Student: The target is a fumarylacetoacetase-like C-terminal domain-containing protein from Bacillaceae.

Target sequence: MNVQLRLAGVRGMIEAEAAPQSGTVRWHGRMHRMEELEWAAPVGGAMYGVAWNDRLEWERCFERMHQPPYRKPPEGPVLYMKPANTINAHRRPVFLPPGVNELRAVPALGLVIGRTAARVQPGRALDYVDGYTIVNDFSIPHEQRYRPAVKEQARDGFAPVGPWIVPKREAPPLSALSVRVYVNGLLVQQAGAGRFRRPVEQWLADVTDFMTLYPGDVLFFGWPADAPLAAAGDVVRVEIEGVGVLENRLAREEGGEER

Starting nanobody sequence: EVQLQESGGGLVQAGGSLRLSCAASGSISSIHSMGWYRQAPGKQREVVAVINNEDFTYYVDSVKGRFTISRDNAKNTVYLQMNSLKPEDTAVYYCNVRLGLSASSAEWGKGTLVTVSS

The two are predicted to dock like this:
């Protein structure tokens, strides 16, 4: 399949032919093993996550949403940001801060915006999308739900994105997408687009009703229910069939203590 | 609660073999996977091998074909057979069990030193 990728130390986007099942990419007639490449994130715009789109998470939290202080569930989009310092790449380490023993790894589908999108109609929403990528949304586990958890979510490298961008015409139908998450080669989470509360086209319309998205921005949609926790030394792999495989090793920050 | 008892570390010459054991006791009916991690001096801890309750196995590339993980369900013990040992295998090896699908359910051993001399 044809993909757009970036490599560390190489200027510009590379157009390549990927064979994910054999772990290879080819461009300019040369075959490369993916494990031998130094990857860079294929995106550099603003990154927005859509909260409360996972039907399973919604169902598990539904009763709490009717309790004080909320009194009712959110009716419109709830967004959060992963700032630029969080952007990370395939096969780069994700560091646990001192005193932190685990990170939550939330797999997500990323929509890469290709055209300025404002007040888009749901039936035209994908016209504004260049392609798809994978996001692994890392955070320090926390219970704060009604204020930004910046210290927990916005650490350097906590949003790996990649390995590449799949042009939308190269991807399977969004309704058929499935995600698998592996920790140390063992399957720990499986989900699909059937768990989304709304189609991504509808979310894009809802979000652009009140804000503009620009080329290079990413709107991403996570599967937080049953998302794994991982420790230093673990390898976390996110596979979205027809999109790719995003993998990161967890490690301790320099000077961190093992618990 | 699960308690872990590691054994089998020691000094071995390159090309040699060792077998590590880790026995689990306590609330063992909830174990989903068992595994081995290692940490060399001045290096980050890394996964070596993991086996789950369906006997699926995982190995880091550097040990594939040389190391074999196995378990004895009757004894709630995980083993790591380490063959064709290299000096770069020198590390403290830690047993790990997971009581669920997340790291927060994990229990760790105190580690056993493996030294591979050239």
């Amino acid at each position: 399949m044809n993909v757009q990728l970036r490599l560390a130390g190489v200027r510009g986007m590379i157009e390549a032919e990927a064979a994910p099942q054999s772990g290879t990419v080819r461009w300019h007639g040369r075959m490369h093993r993916m494990e031998e490449l130094e990857w860079a994130a294929p995106v550099g715009g603003a990154m927005y996550g859509v909260a409360w789109n996972d039907r399973l998470e919604w169902e598990r939290c539904f009763e709490r949403m009717h309790q004080p202080p909320y009194r009712k569930p959110p009716e419109g989009p709830v967004l959060y940001m992963k700032p630029a310092n969080t952007i990370n790449a395939h096969r780069r380490p994700v560091f646990l801060p001192p005193g932190v023993n685990e990170l939550r790894a939330v797999p997500a589908l990323g929509l890469v915006i290709g055209r300025t999108a404002a007040r888009v109609q749901p039936g035209r929403a994908l016209d504004y999308v260049d392609g798809y990528t994978i996001v692994n949304d890392f955070s320090i586990p926390h219970e704060q739900r009604y204020r930004p958890a910046v210290k927990e979510q916005a650490r350097d490298g906590f949003a790996p994105v990649g390995p590449w961008i799949v042009p939308k015409r190269e991807a399977p139908p969004l309704s058929a997408l499935s995600v698998r998450v592996y920790v140390n080669g063992l399957l720990v989470q499986q989900a699909g687009a059937g768990r989304f509360r709304r189609p991504v086209e509808q979310w894009l319309a809802d979000v652009t009703d009140f804000m503009t998205l620009y080329p290079g921005d990413v709107l991403f949609f996570g599967w937080p229910a049953d998302a794994p926790l991982a420790a230093a030394g673990d390898v976390v792999r996110v596979e979205i069939e027809g999109v790719g495989v995003l993998e990161n090793r967890l490690a301790r920050e320099e000077g961190g203590e093992e618990r | 609660e699960v308690q872990l008892q590691e054994s089998g570390g020691g000094l071995v010459q390159a090309g040699g073999s060792l077998r590590l054991s880790c026995a689990a006791s306590g609330s063992i009916s909830s174990i989903h996977s068992m595994g081995w991690y290692r940490q060399a001096p001045g290096k980050q801890r890394e996964v070596v091998a993991v086996i789950n309750n369906e006997d699926f196995t995982y190995y880091v590339d550097s040990v594939k074909g040389r190391f074999t993980i196995s378990r004895d369900n009757a004894k709630n013990t995980v083993y790591l057979q380490m063959n064709s040992l290299k000096p770069e295998d020198t590390a403290v090896y830690y047993c790990n069990v997971r009581l669920g699908l997340s790291a927060s359910s994990a229990e760790w051993g105190k580690g056993t030193l493996v030294t591979v001399s050239s």

Tutor: Every structure and outcome here is predicted, and none is measured.

Student: Numbering sequentially along each chain, what does V50F in the binder's CDR2 do?

Tutor: It ranks worse, so the starting sequence remains the working design. Val50 rests against the target's Leu186, whereas with phenylalanine the model finds no reliable binding arrangement. Both side chains are hydrophobic, so the ring may simply be too bulky.

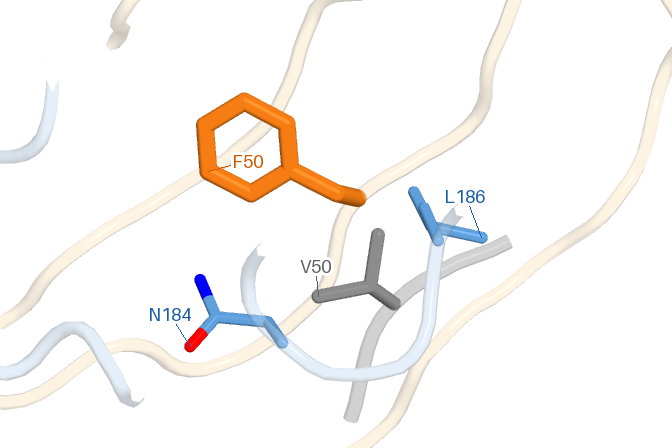
V50F near target Asn184 and Leu186, with the old side chain gray, the new one orange and target residues blue. Throughout, dashed lines are the polar contacts of just the one model drawn; some don't hold up in repeat predictions, and the text doesn't count them.

Student: What about L99Y in CDR3?

Tutor: This variant is a better predicted binder and becomes the working design. Neither leucine nor tyrosine at 99 holds a steady contact with the target. Elsewhere, binder Leu101 now lies against target Val188, while binder Arg45 loses its hydrogen bond to the backbone of target Ala232. The effect may be indirect, through the shape of the loop.

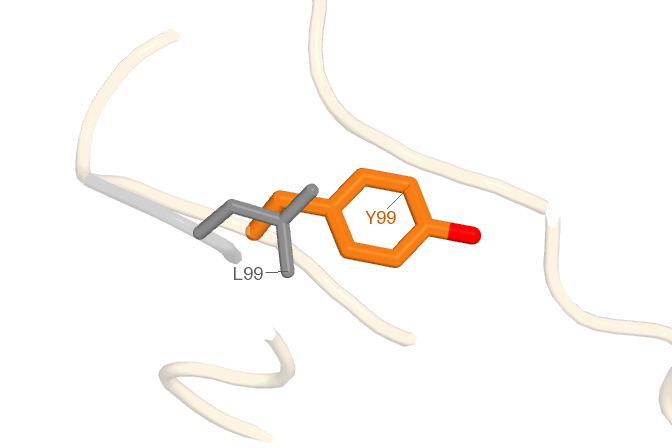
L99Y, with no target residue near enough to draw.

Student: And A103F+A106T, in the same loop?

Tutor: The pair is superior by the score, and both swaps are kept. Ala103 sits against the target's loop residues Ala230 and Ala231; Phe103 instead reaches Val183 and Val188 on its strands. Thr106 grazes target Glu102, where alanine has no steady contact. Binder Arg45 regains its hydrogen bond, while the Leu101 packing and a backbone hydrogen bond from binder Ser104 to Glu102 disappear. Covering hydrophobic valines with a ring plausibly helps, but neither swap can be credited alone.

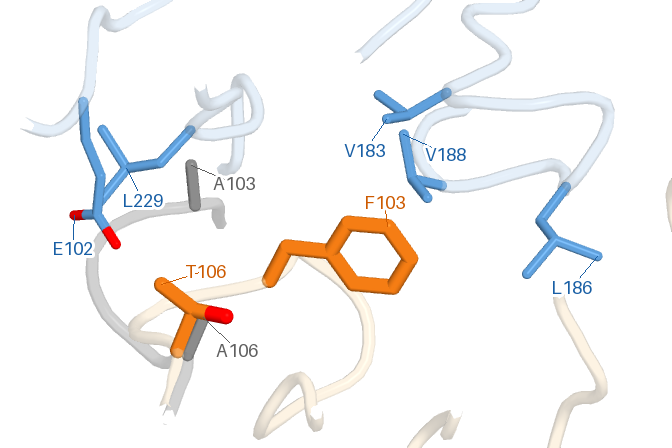
A103F+A106T near target Glu102, Val183, Val188 and Leu229, with the old binder laid onto the new pose.

Student: How does S102R in CDR3 fare?

Tutor: It ranks far worse and is dropped. Ser102 fits against target Asp226, and although arginine would complement that charge, the variant cannot be placed with confidence. This spot may suit a small side chain.

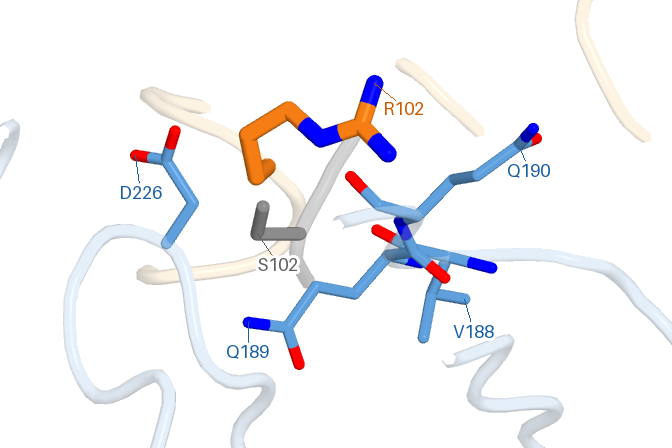
S102R beside target Val188, Gln189, Gln190 and Asp226.

Student: What happens with V50S+N52V in CDR2?

Tutor: That is a much poorer predicted binder, so the working design stands. Val50 and Asn52 both lean on target Leu186, and the variant has no dependable pose. Serine offers the leucine less hydrophobic surface, though either swap could be responsible.

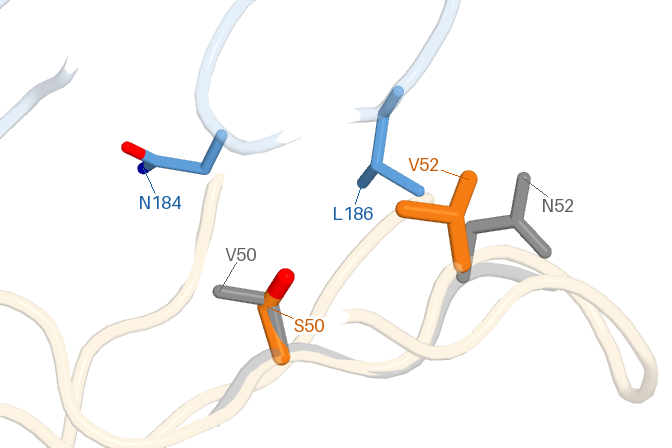
V50S+N52V near target Asn184 and Leu186, with the variant laid onto the earlier design's pose.

Student: And S104Y in CDR3?

Tutor: It is predicted to be strongly deleterious and is set aside. Ser104 only brushes target Leu229. With tyrosine, no convincing complex emerges, perhaps because the loop cannot accommodate a large ring there.

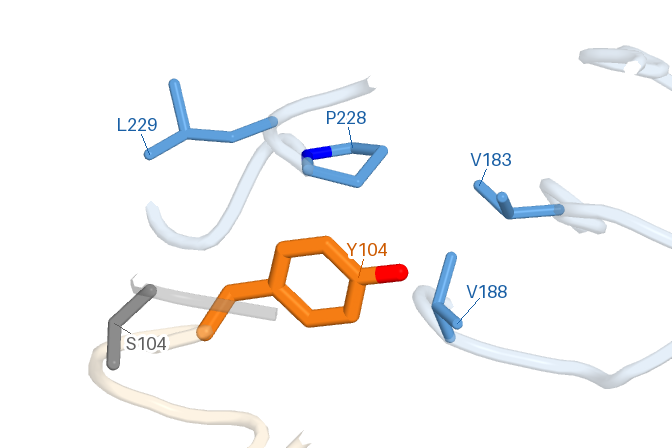
S104Y among target Val183, Val188, Pro228 and Leu229.

Student: What does N52R+R98K do?

Tutor: By the model, this variant is far less likely to bind, and neither swap stays. In the working design, Asn52 touches target Leu186, and Arg98 in CDR3 forms a salt bridge with target Asp234. The variant's placement is uncertain. Lysine keeps the charge but has less reach and fewer hydrogen-bond donors, while arginine at 52 puts bulk and charge beside a leucine. Either might matter.

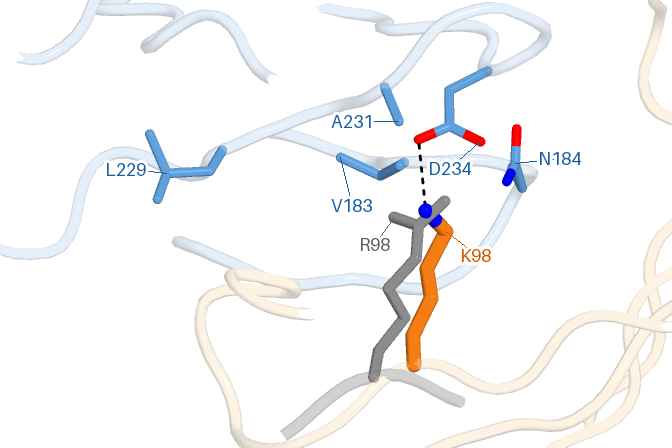
R98K near target Val183, Asn184, Leu229, Ala231 and Asp234.

Student: How about Y58L+S102L?

Tutor: It is far inferior by the score and is discarded. Tyr58 in CDR2 lies against target Asn184 and Gly185, and Ser102 against target Asp226; with the leucines, there is no trustworthy pose. Losing a flat ring over that turn could hurt, as could placing a greasy side chain beside an acid.

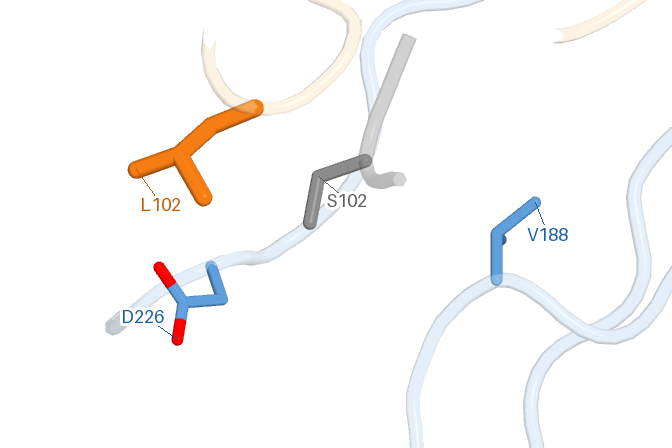
S102L near target Val188 and Asp226, with the variant laid onto the earlier design's pose.

Student: What does V50G give?

Tutor: A much poorer predicted binder, so valine stays. Glycine removes the side chain that meets target Leu186, and the model no longer settles on a complex. Lost packing or a looser backbone could explain that.

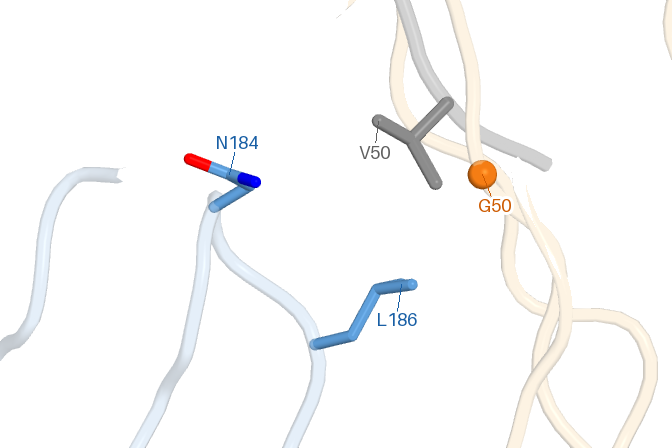
V50G beside target Asn184 and Leu186.

Student: And V50Q?

Tutor: It also ranks far worse and is dropped. Valine's contact with target Leu186 gives way to an unreliable pose. Glutamine is longer and polar, which, taken with phenylalanine and glycine, suggests a need for a compact hydrophobic side chain.

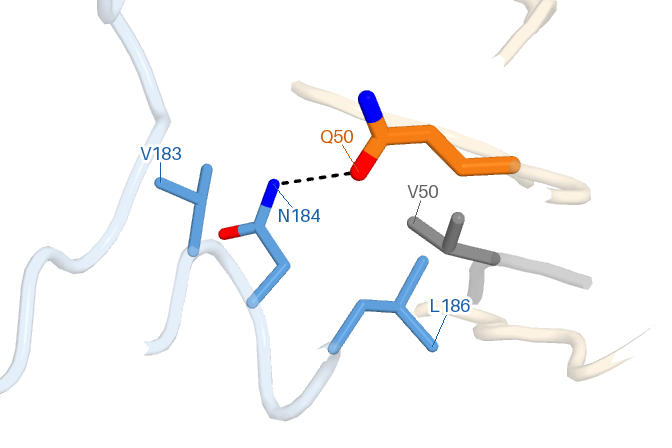
V50Q beside target Val183, Asn184 and Leu186.

Student: What about H32S in CDR1?

Tutor: This swap is predicted to be beneficial and joins the working design. Neither histidine nor serine consistently touches the target, but binder Phe103 gains a backbone-to-backbone hydrogen bond with target Leu229. The contacts don't explain how the swap brings that about.

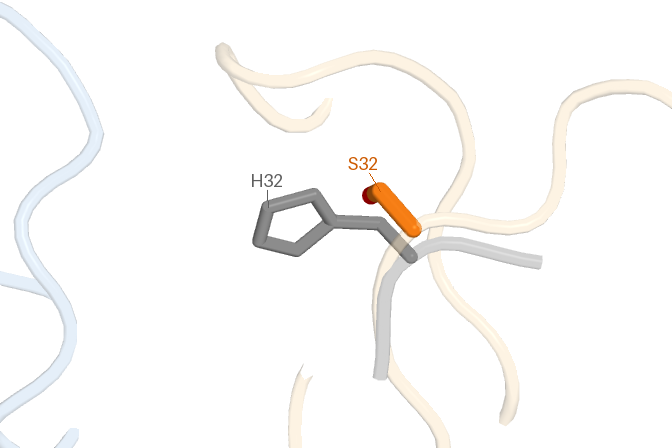
H32S, with no target residue within drawing range.

Student: How does L101R in CDR3 compare?

Tutor: It is predicted to be roughly neutral, and the working design keeps leucine. Leu101 only skims target Leu187 and Val188, and arginine skims just Val188. Such a marginal position may tolerate quite different chemistry.

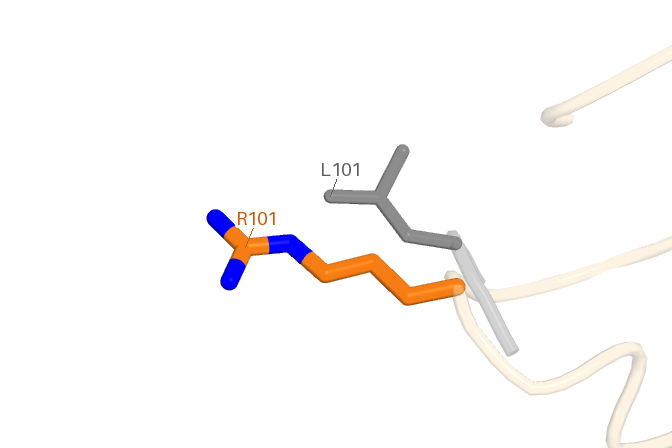
L101R, with no target residue close enough to show.

Student: What comes of T57M+S102R?

Tutor: The variant is far inferior by the score and is not kept. Position 57 in CDR2 has no steady contact either way. Ser102, besides resting on target Asp226, now hydrogen-bonds to the backbones of Asp226 and Val188. Arg102 keeps the Asp226 contacts and adds a salt bridge there and a backbone bond with target Leu229, but loses the Val188 bond.

Elsewhere, binder Phe56 gains packing with target Gly185 and Leu186, and binder Phe103 with Leu186. Yet the binder loses Val50's packing and the hydrogen bonds of Arg45 and Phe103. Since S102R also ranks far worse alone, arginine is the likelier cause: its salt bridge may come at the expense of the surrounding fit.

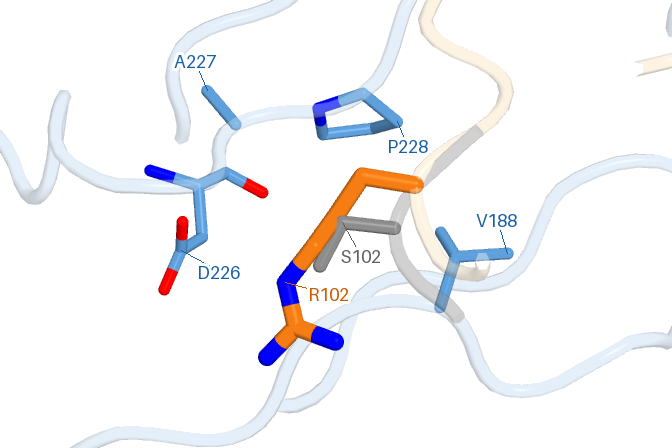
S102R near target Val188, Asp226, Ala227 and Pro228.

Student: And V50I+S104K?

Tutor: It ranks far worse, leaving the working design unchanged. Ile50 still meets target Leu186, Lys104 trades serine's light touch on target Leu229 for a salt bridge with Asp226, and binder Tyr37 gains packing against target Asp234. These contacts don't account for the drop, and the swaps cannot be separated.

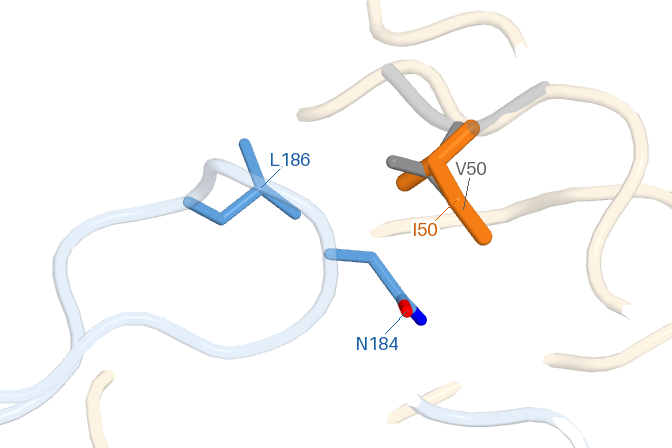
V50I beside target Asn184 and Leu186.

Student: Which design is best overall?

Tutor: The one carrying H32S+L99Y+A103F+A106T. It ranks far better than the start, and its predicted interface is confident.

Final sequence: EVQLQESGGGLVQAGGSLRLSCAASGSISSISSMGWYRQAPGKQREVVAVINNEDFTYYVDSVKGRFTISRDNAKNTVYLQMNSLKPEDTAVYYCNVRYGLSFSSTEWGKGTLVTVSS

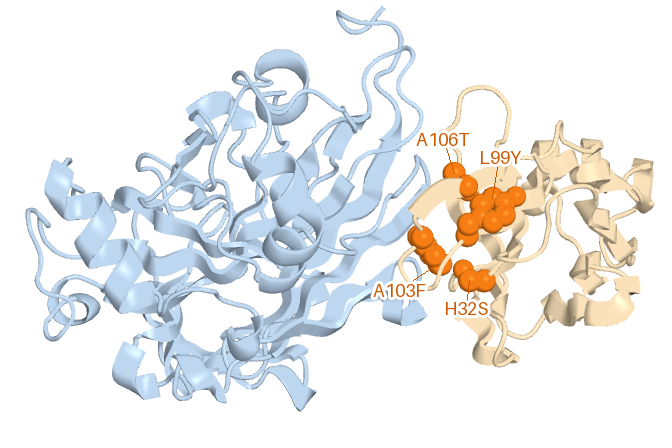
The whole final complex, with the target pale blue, the binder pale orange and side chains that differ from the start as orange spheres.

Student: So what does this target want from a binder?

Tutor: The predictions favor hydrophobic cover for its strands: compact Val50 on target Leu186, and aromatic Phe103 on target Val183 and Val188, with a backbone bond to Leu229. At the target's loops, they favor small, polar Ser102 at Asp226, positive Arg98 at Asp234, Tyr58's ring over Asn184 and Gly185, and Thr106 against Glu102. The evidence for binder positions 58, 98, 103 and 106 comes only from paired swaps.

The unchanged framework contributes too. Tyr37 hydrogen-bonds to target Asn184 and Asp234, while Gln44, Arg45 and Val47 bond to the target's backbone at Arg252, Ala232 and Gly233, respectively. Binder Ser32 and Tyr99 are favored without any steady contact.

The predictions argue against replacing Val50, putting large side chains at 102 or 104, or assuming that a salt bridge to target Asp226 will improve a design.